The target is an acylphosphatase from Pseudomonadota, a small enzyme that hydrolyzes acyl phosphates. The binder, an 89-residue minibinder, sits on a site made mostly of loops, with some strand and helix.

Target sequence: MQRVFISGKVQNCGFRDFLVRRASELHVAGWVRNLRDGRVEMLVAGQSSAIVALLDAARQGPPRARVDQVETQPAEERLPKGFTKRFTA

Starting binder: SRRLRRELLRNRRRFLRFYYLWRRSGRRRKRRTRREALRFIATLSPRAAEFFGRLAPDLGDDDPGPHEITEDIKEETREDFDEQVDRFV

In silico complex, binder last:
């Protein structure tokens, strides 16, 4: 399970829905949310190859995004069912 | 504050009804629903309005909707809301 922080022009450009769709296709569980500091945060769990593919998609981003950095950290949390959006934190 | 927590939780159902309607709606209805949610928030005490105002960005235009709202999504959303309350009070 990993926690991911995405920096750049990543809010208000469809980034979270892009990630929800990609995570669903890759069978990655977790969640995604905006942070008030302008970053996007997500929690991801699944097969290693699926997580790598999702992180590669996050580095590319949707057309209106500019992704400056993708950072990951180990995490342990209760995992939600599926992959969902959470409220801004 | 026990009083603030009670006010926030008393208004949870109505706020989440706006959120789910917003998620299910196309672009025009999303804008109308956001306006109605902001009017509701304006009727609350100053501290409660501050809390719900922190969630209002999640009624933004970057959600392409409409989305299906499953019972799993509702359960995760209620848990997320309650965590937001716990951190705020």
């Amino acid at each position: 399970m990993q926690r991911v922080f995405i920096s750049g022009k990543v809010q208000n450009c469809g980034f979270r829905d892009f990630l929800v769709r990609r995570a669903s296709e890759l069978h990655v569980a977790g969640w995604v949310r905006n942070l008030r500091d302008g970053r996007v945060e997500m929690l991801v769990a699944g097969q290693s190859s699926a997580i790598v593919a999702l992180l590669d998609a996050a580095r590319q981003g949707p057309p209106r995004a500019r992704v400056d950095q993708v950072e990951t950290q180990p995490a342990e949390e209760r995992l939600p069912k599926g992959f969902t959006k959470r409220f801004t934190a | 504050s026990r009083r603030l927590r009670r006010e926030l939780l008393r208004n949870r159902r109505r706020f989440l009804r706006f959120y789910y309607l917003w998620r299910r709606s196309g672009r025009r209805r999303k804008r109308r629903t956001r306006r109605e949610a902001l009017r509701f928030i304006a009727t609350l005490s100053p501290r409660a309005a501050e809390f719900f105002g922190r969630l209002a960005p999640d009624l933004g235009d970057d959600d392409p909707g409409p989305h299906e709202i499953t019972e799993d999504i509702k359960e995760e959303t209620r848990e997320d809301f309650d965590e937001q309350v716990d951190r705020f009070v």

All structures and binding outcomes here are computed predictions, not laboratory measurements.

The site is rich in positive charge, including target Arg16, Arg78, Lys81, Lys85 and Arg86. Binder helices 1, 3 and 4 surround target Phe87, while an acidic binder loop runs past target Asn12, Arg16 and Asp17. Each variant is made from the current lead, the best binder so far, and compared with it.

We begin with p.Asp72Trp in helix 4, where the aspartate rests against target Lys81. On this prediction, the substitution would make binding far weaker, and it is dropped. The variant cannot be placed reliably on the target, so there are no new contacts to read. Plausibly a bulky, uncharged indole is a poor replacement for a small acid beside a lysine.

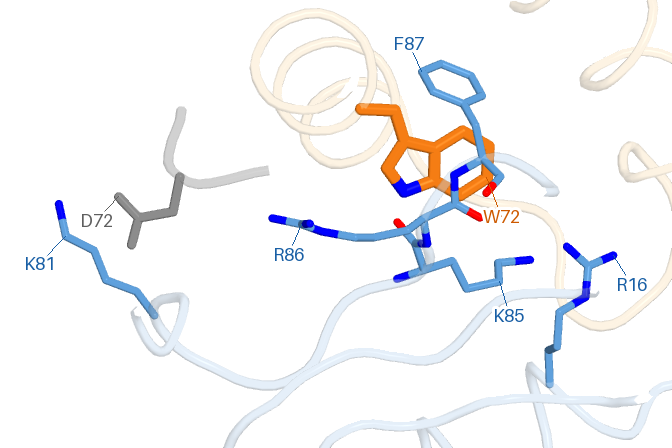
Here p.Asp72Trp is overlaid on the earlier design's pose, with the old side chain gray, the new one orange, and target residues including Lys81, Lys85 and Arg86 blue. The close-ups each come from a single predicted structure, whose polar contacts are dashed; only those that persist from model to model count as bonds in the text.

Also in helix 4, p.Glu79Arg replaces a glutamate that forms a salt bridge with target Arg78. With it in place, the modelled binder appears to outbind the starting design, and it becomes the current lead. The new arginine lies against target Arg78 despite their shared charge. Arginines can stack their flat guanidinium groups, which may explain how this contact beats a salt bridge.

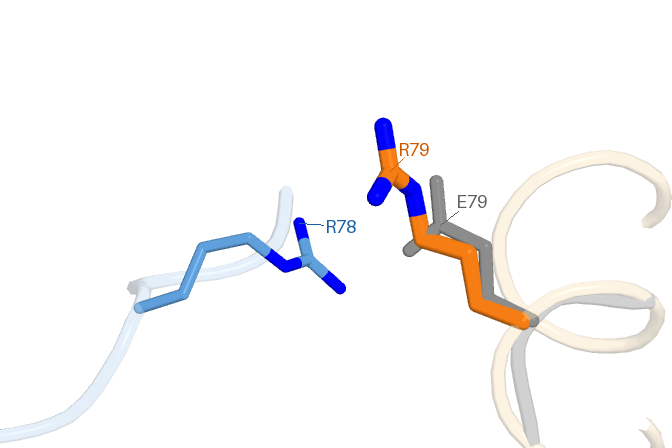
The p.Glu79Arg substitution is shown beside target Arg78.

In the binder loop, p.Asp62Tyr changes a residue that touches target Asn12 and pairs with target Arg16. In terms of predicted binding, it leaves the binder about on par with the current lead, and it is not kept. The tyrosine contacts target Asn12 and Gly14, and binder Asp61 gains a hydrogen bond to target Asn34, but binder positions 58 and 62 both lose their salt bridges to target Arg16. Gains and losses may cancel.

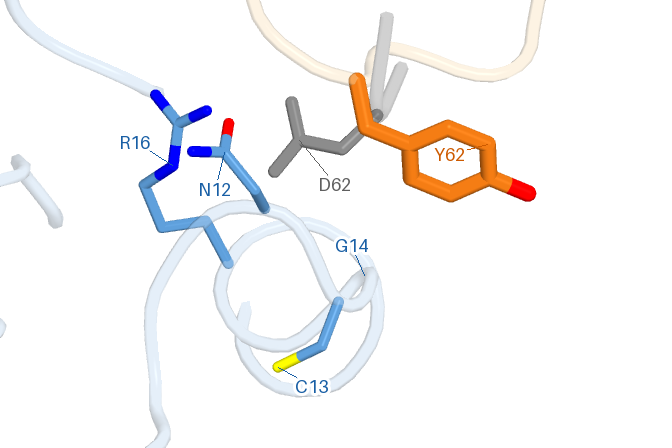
Target Asn12, Cys13, Gly14 and Arg16 are drawn around p.Asp62Tyr.

The substitution p.Asp72Glu lengthens an acid that, in the current lead, only grazes target Lys81. As a result, predicted affinity is essentially neither gained nor lost, so the aspartate stays. The glutamate rests on target Lys81 and hydrogen bonds to the backbone there and at target Gly82. Set beside the tryptophan result, this suggests that the position accepts an acid of either length.

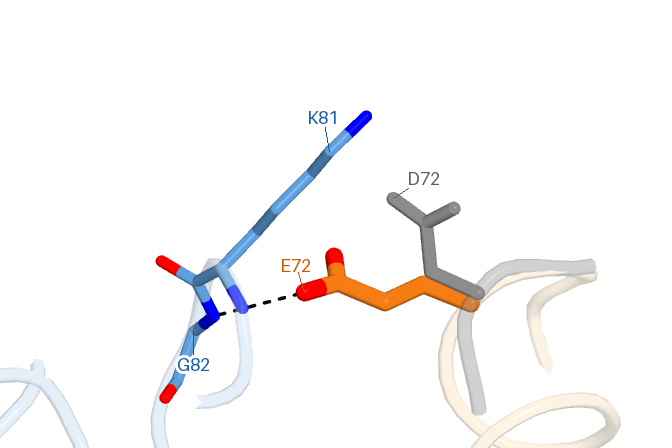
This view shows p.Asp72Glu with target Lys81 and Gly82.

One residue along, p.Ile73Asn replaces an isoleucine in marginal contact with target Thr84. The prediction is that binding would be weaker, and the current lead stands. The asparagine and binder Glu76 both settle against target Thr84, so the contacts do not explain the loss. Asparagine is a poor helix former and may unsettle helix 4.

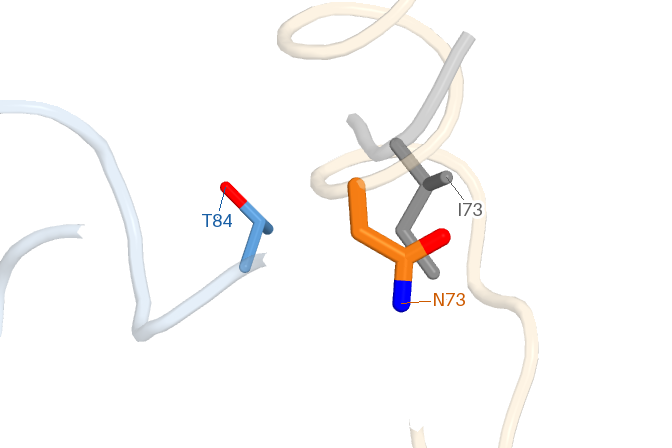
The p.Ile73Asn substitution appears next to target Thr84.

Back in the loop, p.Asp63Ser removes a charge that pairs with target Lys85 but also sits near the acidic target Asp17. With serine in place, the binder appears in the model to roughly match the current lead, which is retained. Serine hydrogen bonds to both target residues. Giving up one attraction and one repulsion for neutral bonds is probably an even trade.

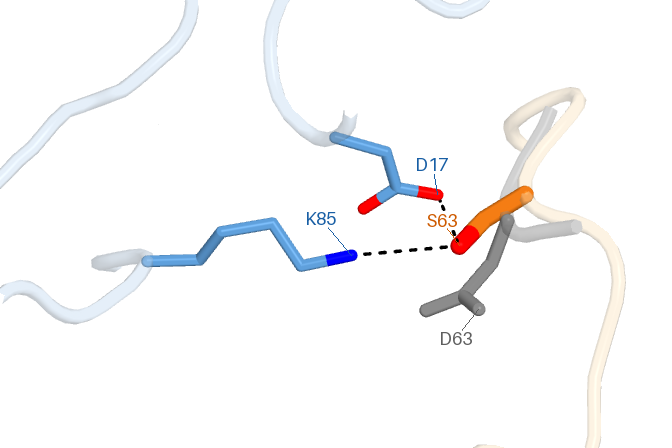
Target Asp17 and Lys85 are shown with p.Asp63Ser.

In helix 4, p.Glu76Trp replaces a glutamate that bridges to target Arg78 and leans on target Pro80. For binding the target, this is expected to make the binder inferior to the current lead, and it is set aside. The indole spreads across target Arg78, Leu79 and Pro80, but the added surface apparently does not repay the lost charge pair.

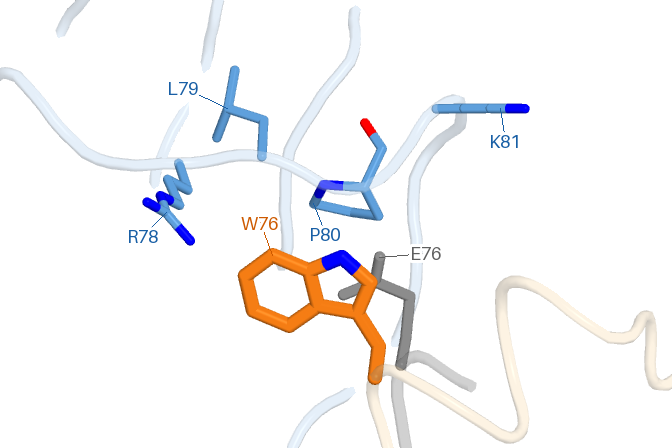
Here p.Glu76Trp is drawn with target Arg78, Leu79, Pro80 and Lys81.

The variant p.Asp62Trp revisits the loop aspartate that contacts target Asn12 and Arg16. Computed affinity shows no real gain or loss as a result, and the substitution is not carried forward. Tryptophan lies along target Asn12, Cys13 and Gly14, and binder Asp61 again bonds to target Asn34. As with tyrosine, new contacts may simply stand in for the salt bridge.

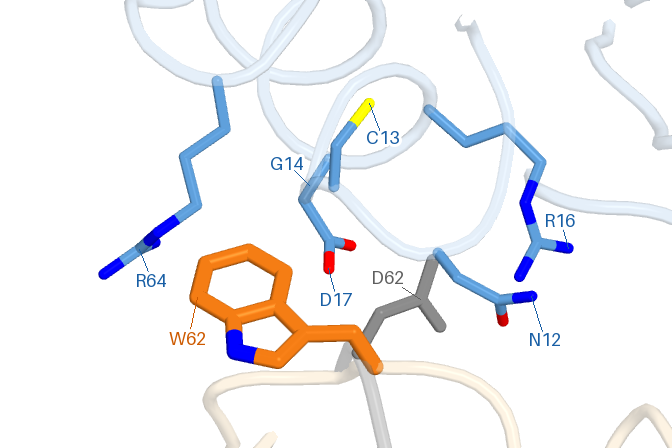
The p.Asp62Trp substitution is shown among target residues including Asn12, Cys13, Gly14 and Arg16.

Next, p.Asp63Tyr puts a ring where the binder's aspartate sits near target Asp17 and pairs with target Lys85. On this prediction, binding would be little different, so the current lead is unchanged. The tyrosine finds no lasting partner, and binder Asp62 and Pro64 lose their contacts with target Arg16 and Asp17, respectively. Together with the serine result, this suggests that position 63 contributes little overall.

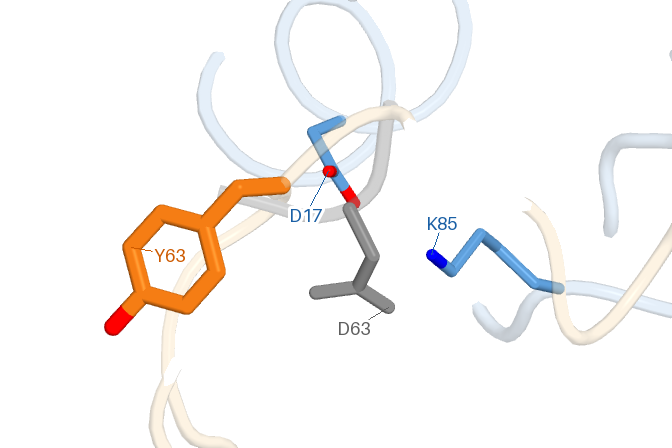
This view places p.Asp63Tyr alongside target Asp17 and Lys85.

The substitution p.Asp62Asn keeps the shape of the residue touching target Asn12 but removes the charge that pairs with target Arg16. With it in place, the binder is predicted to about match the current lead, and the aspartate is kept. Asparagine holds only the contact with target Asn12. Since no large ring is there to compensate, the simpler reading of all three replacements is that this salt bridge is dispensable.

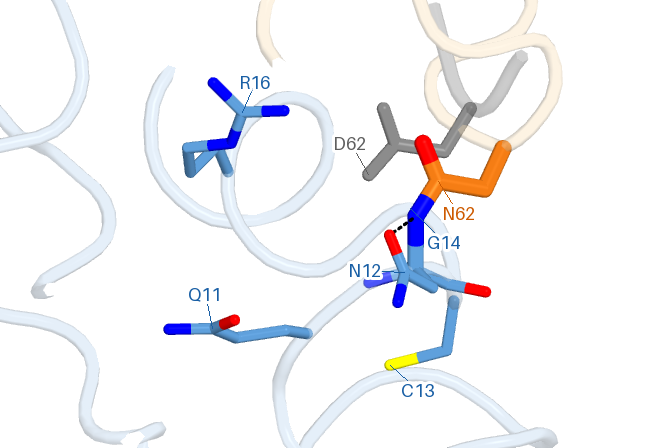
Target Gln11, Asn12, Cys13, Gly14 and Arg16 accompany p.Asp62Asn.

Farther along helix 4, p.Glu83Tyr replaces a salt bridge partner of target Arg86. In terms of modelled binding, the variant is inferior to the current lead and is discarded. The tyrosine makes no persistent contact with the target, so the likely cost is a charge pair lost with nothing in return.

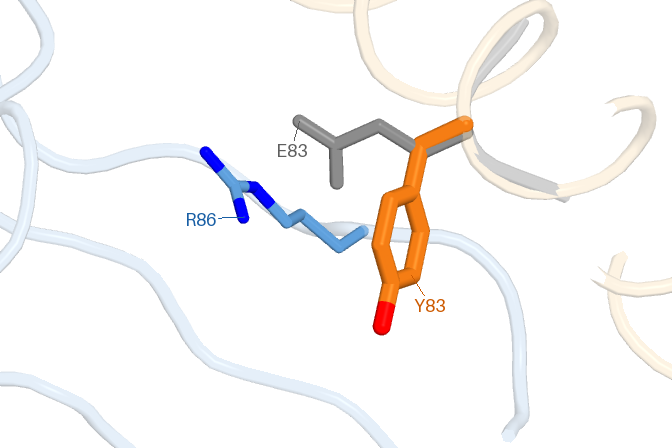
The p.Glu83Tyr substitution is drawn with target Arg86.

In helix 3, p.Pro57Ile changes a proline that has no regular contact with the target. As a result, predicted affinity is gained, and this variant, which also carries p.Glu79Arg, becomes the current lead. Isoleucine does not engage the target either. Binder Glu76 gains a hydrogen bond to the backbone of target Lys81, while some contacts with target Arg36, Arg16 and Asn12 disappear, so the contacts offer no clear explanation. Replacing proline may let helix 3 take a more favorable shape.

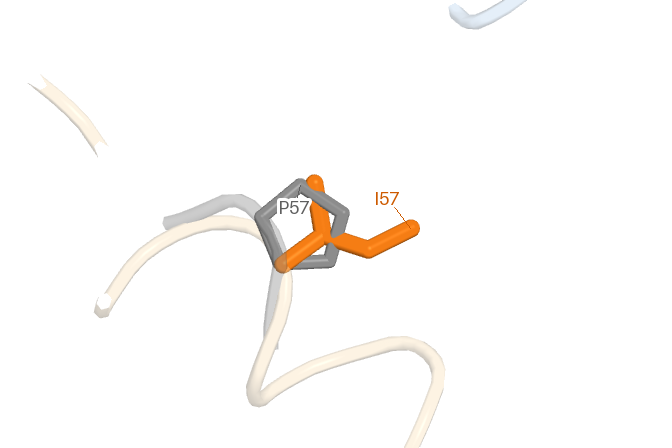
Here p.Pro57Ile is shown with no target residue near enough to draw.

In helix 1, p.Leu16His replaces a leucine that just brushes target Phe87. This would weaken binding, according to the prediction, so the leucine stays. Histidine makes no stable target contact, and binder Glu76 loses its bond to the backbone of target Lys81. A more polar side chain may disturb the hydrophobic packing around target Phe87.

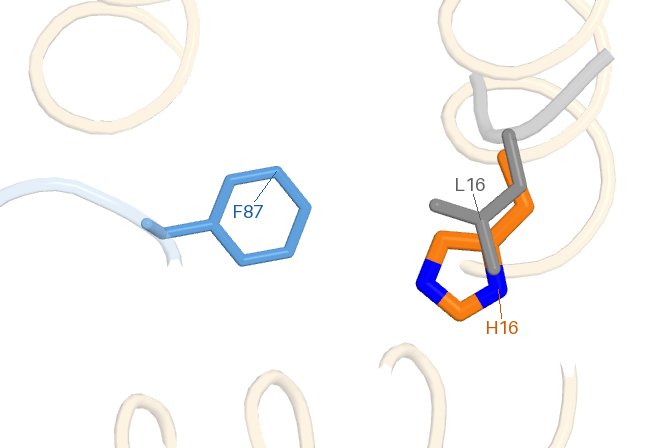
Target Phe87 is shown with p.Leu16His.

Now p.Glu76Trp is made in the updated lead, where the glutamate pairs with target Arg78, touches target Pro80 and bonds to the backbone of target Lys81. With tryptophan in place, the modelled binder appears to underperform the current lead, and the glutamate is kept. The ring again covers target Arg78 through Pro80, and binder Arg79 no longer rests on target Arg78. The same outcome in two backgrounds suggests that polar bonds matter more than bulk here.

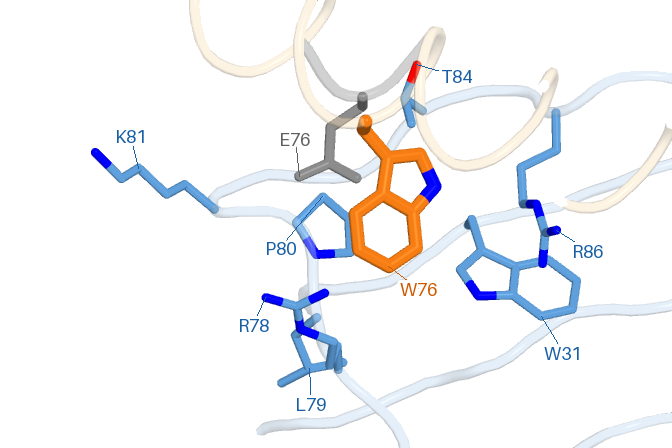
This view shows p.Glu76Trp among target residues including Arg78, Leu79, Pro80 and Lys81.

In the loop, p.His67Glu replaces a histidine that only skims target Asp17. In terms of predicted binding, the variant is superior to the current lead and takes its place. The glutamate forms a salt bridge with target Lys85, though it also sits near target Asp17, and binder Asp63 gives up both of those interactions. Binder Arg54 and Asp62 regain contact with target Arg36 and Asn12, respectively. Reaching the lysine from position 67 may seat the loop better.

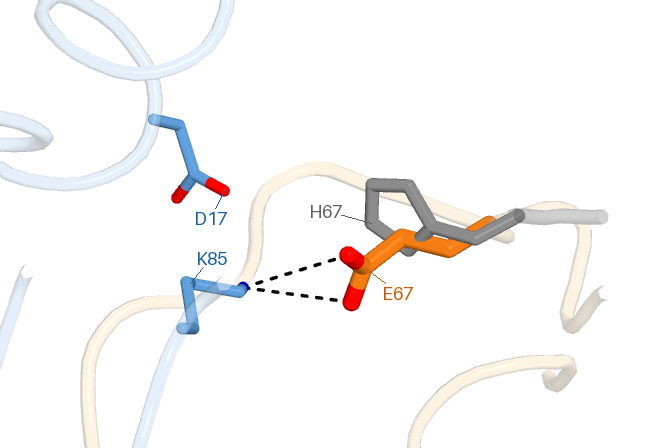
The p.His67Glu substitution appears with target Asp17 and Lys85.

In helix 4, p.Gln84Leu changes a glutamine in glancing contact with target Arg33, Phe87, Thr88 and Ala89. Computed affinity is neither appreciably gained nor lost, and the glutamine remains. Leucine sits against target Phe87, but binder Arg54 loses its backbone hydrogen bond to target Arg36, perhaps offsetting any benefit.

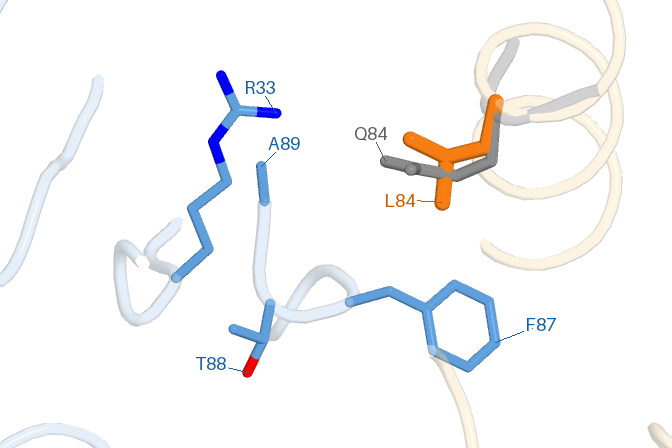
Target Arg33, Phe87, Thr88 and Ala89 are drawn around p.Gln84Leu.

The best design overall carries p.Glu79Arg, p.Pro57Ile and p.His67Glu. It is predicted to bind far better than the start, with a confidently modelled interface.

Final binder: SRRLRRELLRNRRRFLRFYYLWRRSGRRRKRRTRREALRFIATLSPRAAEFFGRLAIDLGDDDPGPEEITEDIKEETRRDFDEQVDRFV

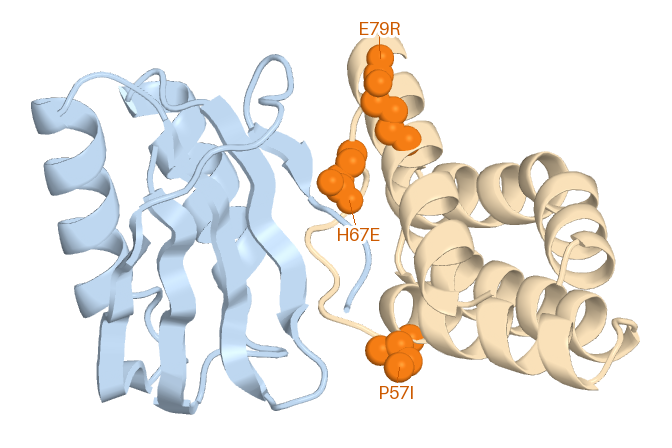
The whole final complex is shown with the target pale blue, the binder pale orange, and side chains that differ from the start as orange spheres.

For this target, the predictions favor a binder that encloses target Phe87 and offers acids to the basic residues around it. Binder Phe15, Tyr19, Leu55 and Thr77 supply mostly hydrophobic packing, while binder Asp58 and Asp80 hydrogen bond to the nearby target backbone, though none of these is varied here. On the binder, glutamate is favored at 67, 76 and 83, facing target Lys85, Arg78 and Arg86, respectively, along with either acid at 72. Charge matching has an exception at binder position 79, where arginine against target Arg78 is preferred. Isoleucine is favored over proline at binder position 57, even without direct contact.

The predictions argue against tryptophan at binder positions 72 and 76, tyrosine at 83, and the polar replacements tried for binder Leu16 and Ile73. Binder positions 62, 63 and 84 tolerate the substitutions tried, but new contacts there bring no clear gain in predicted binding.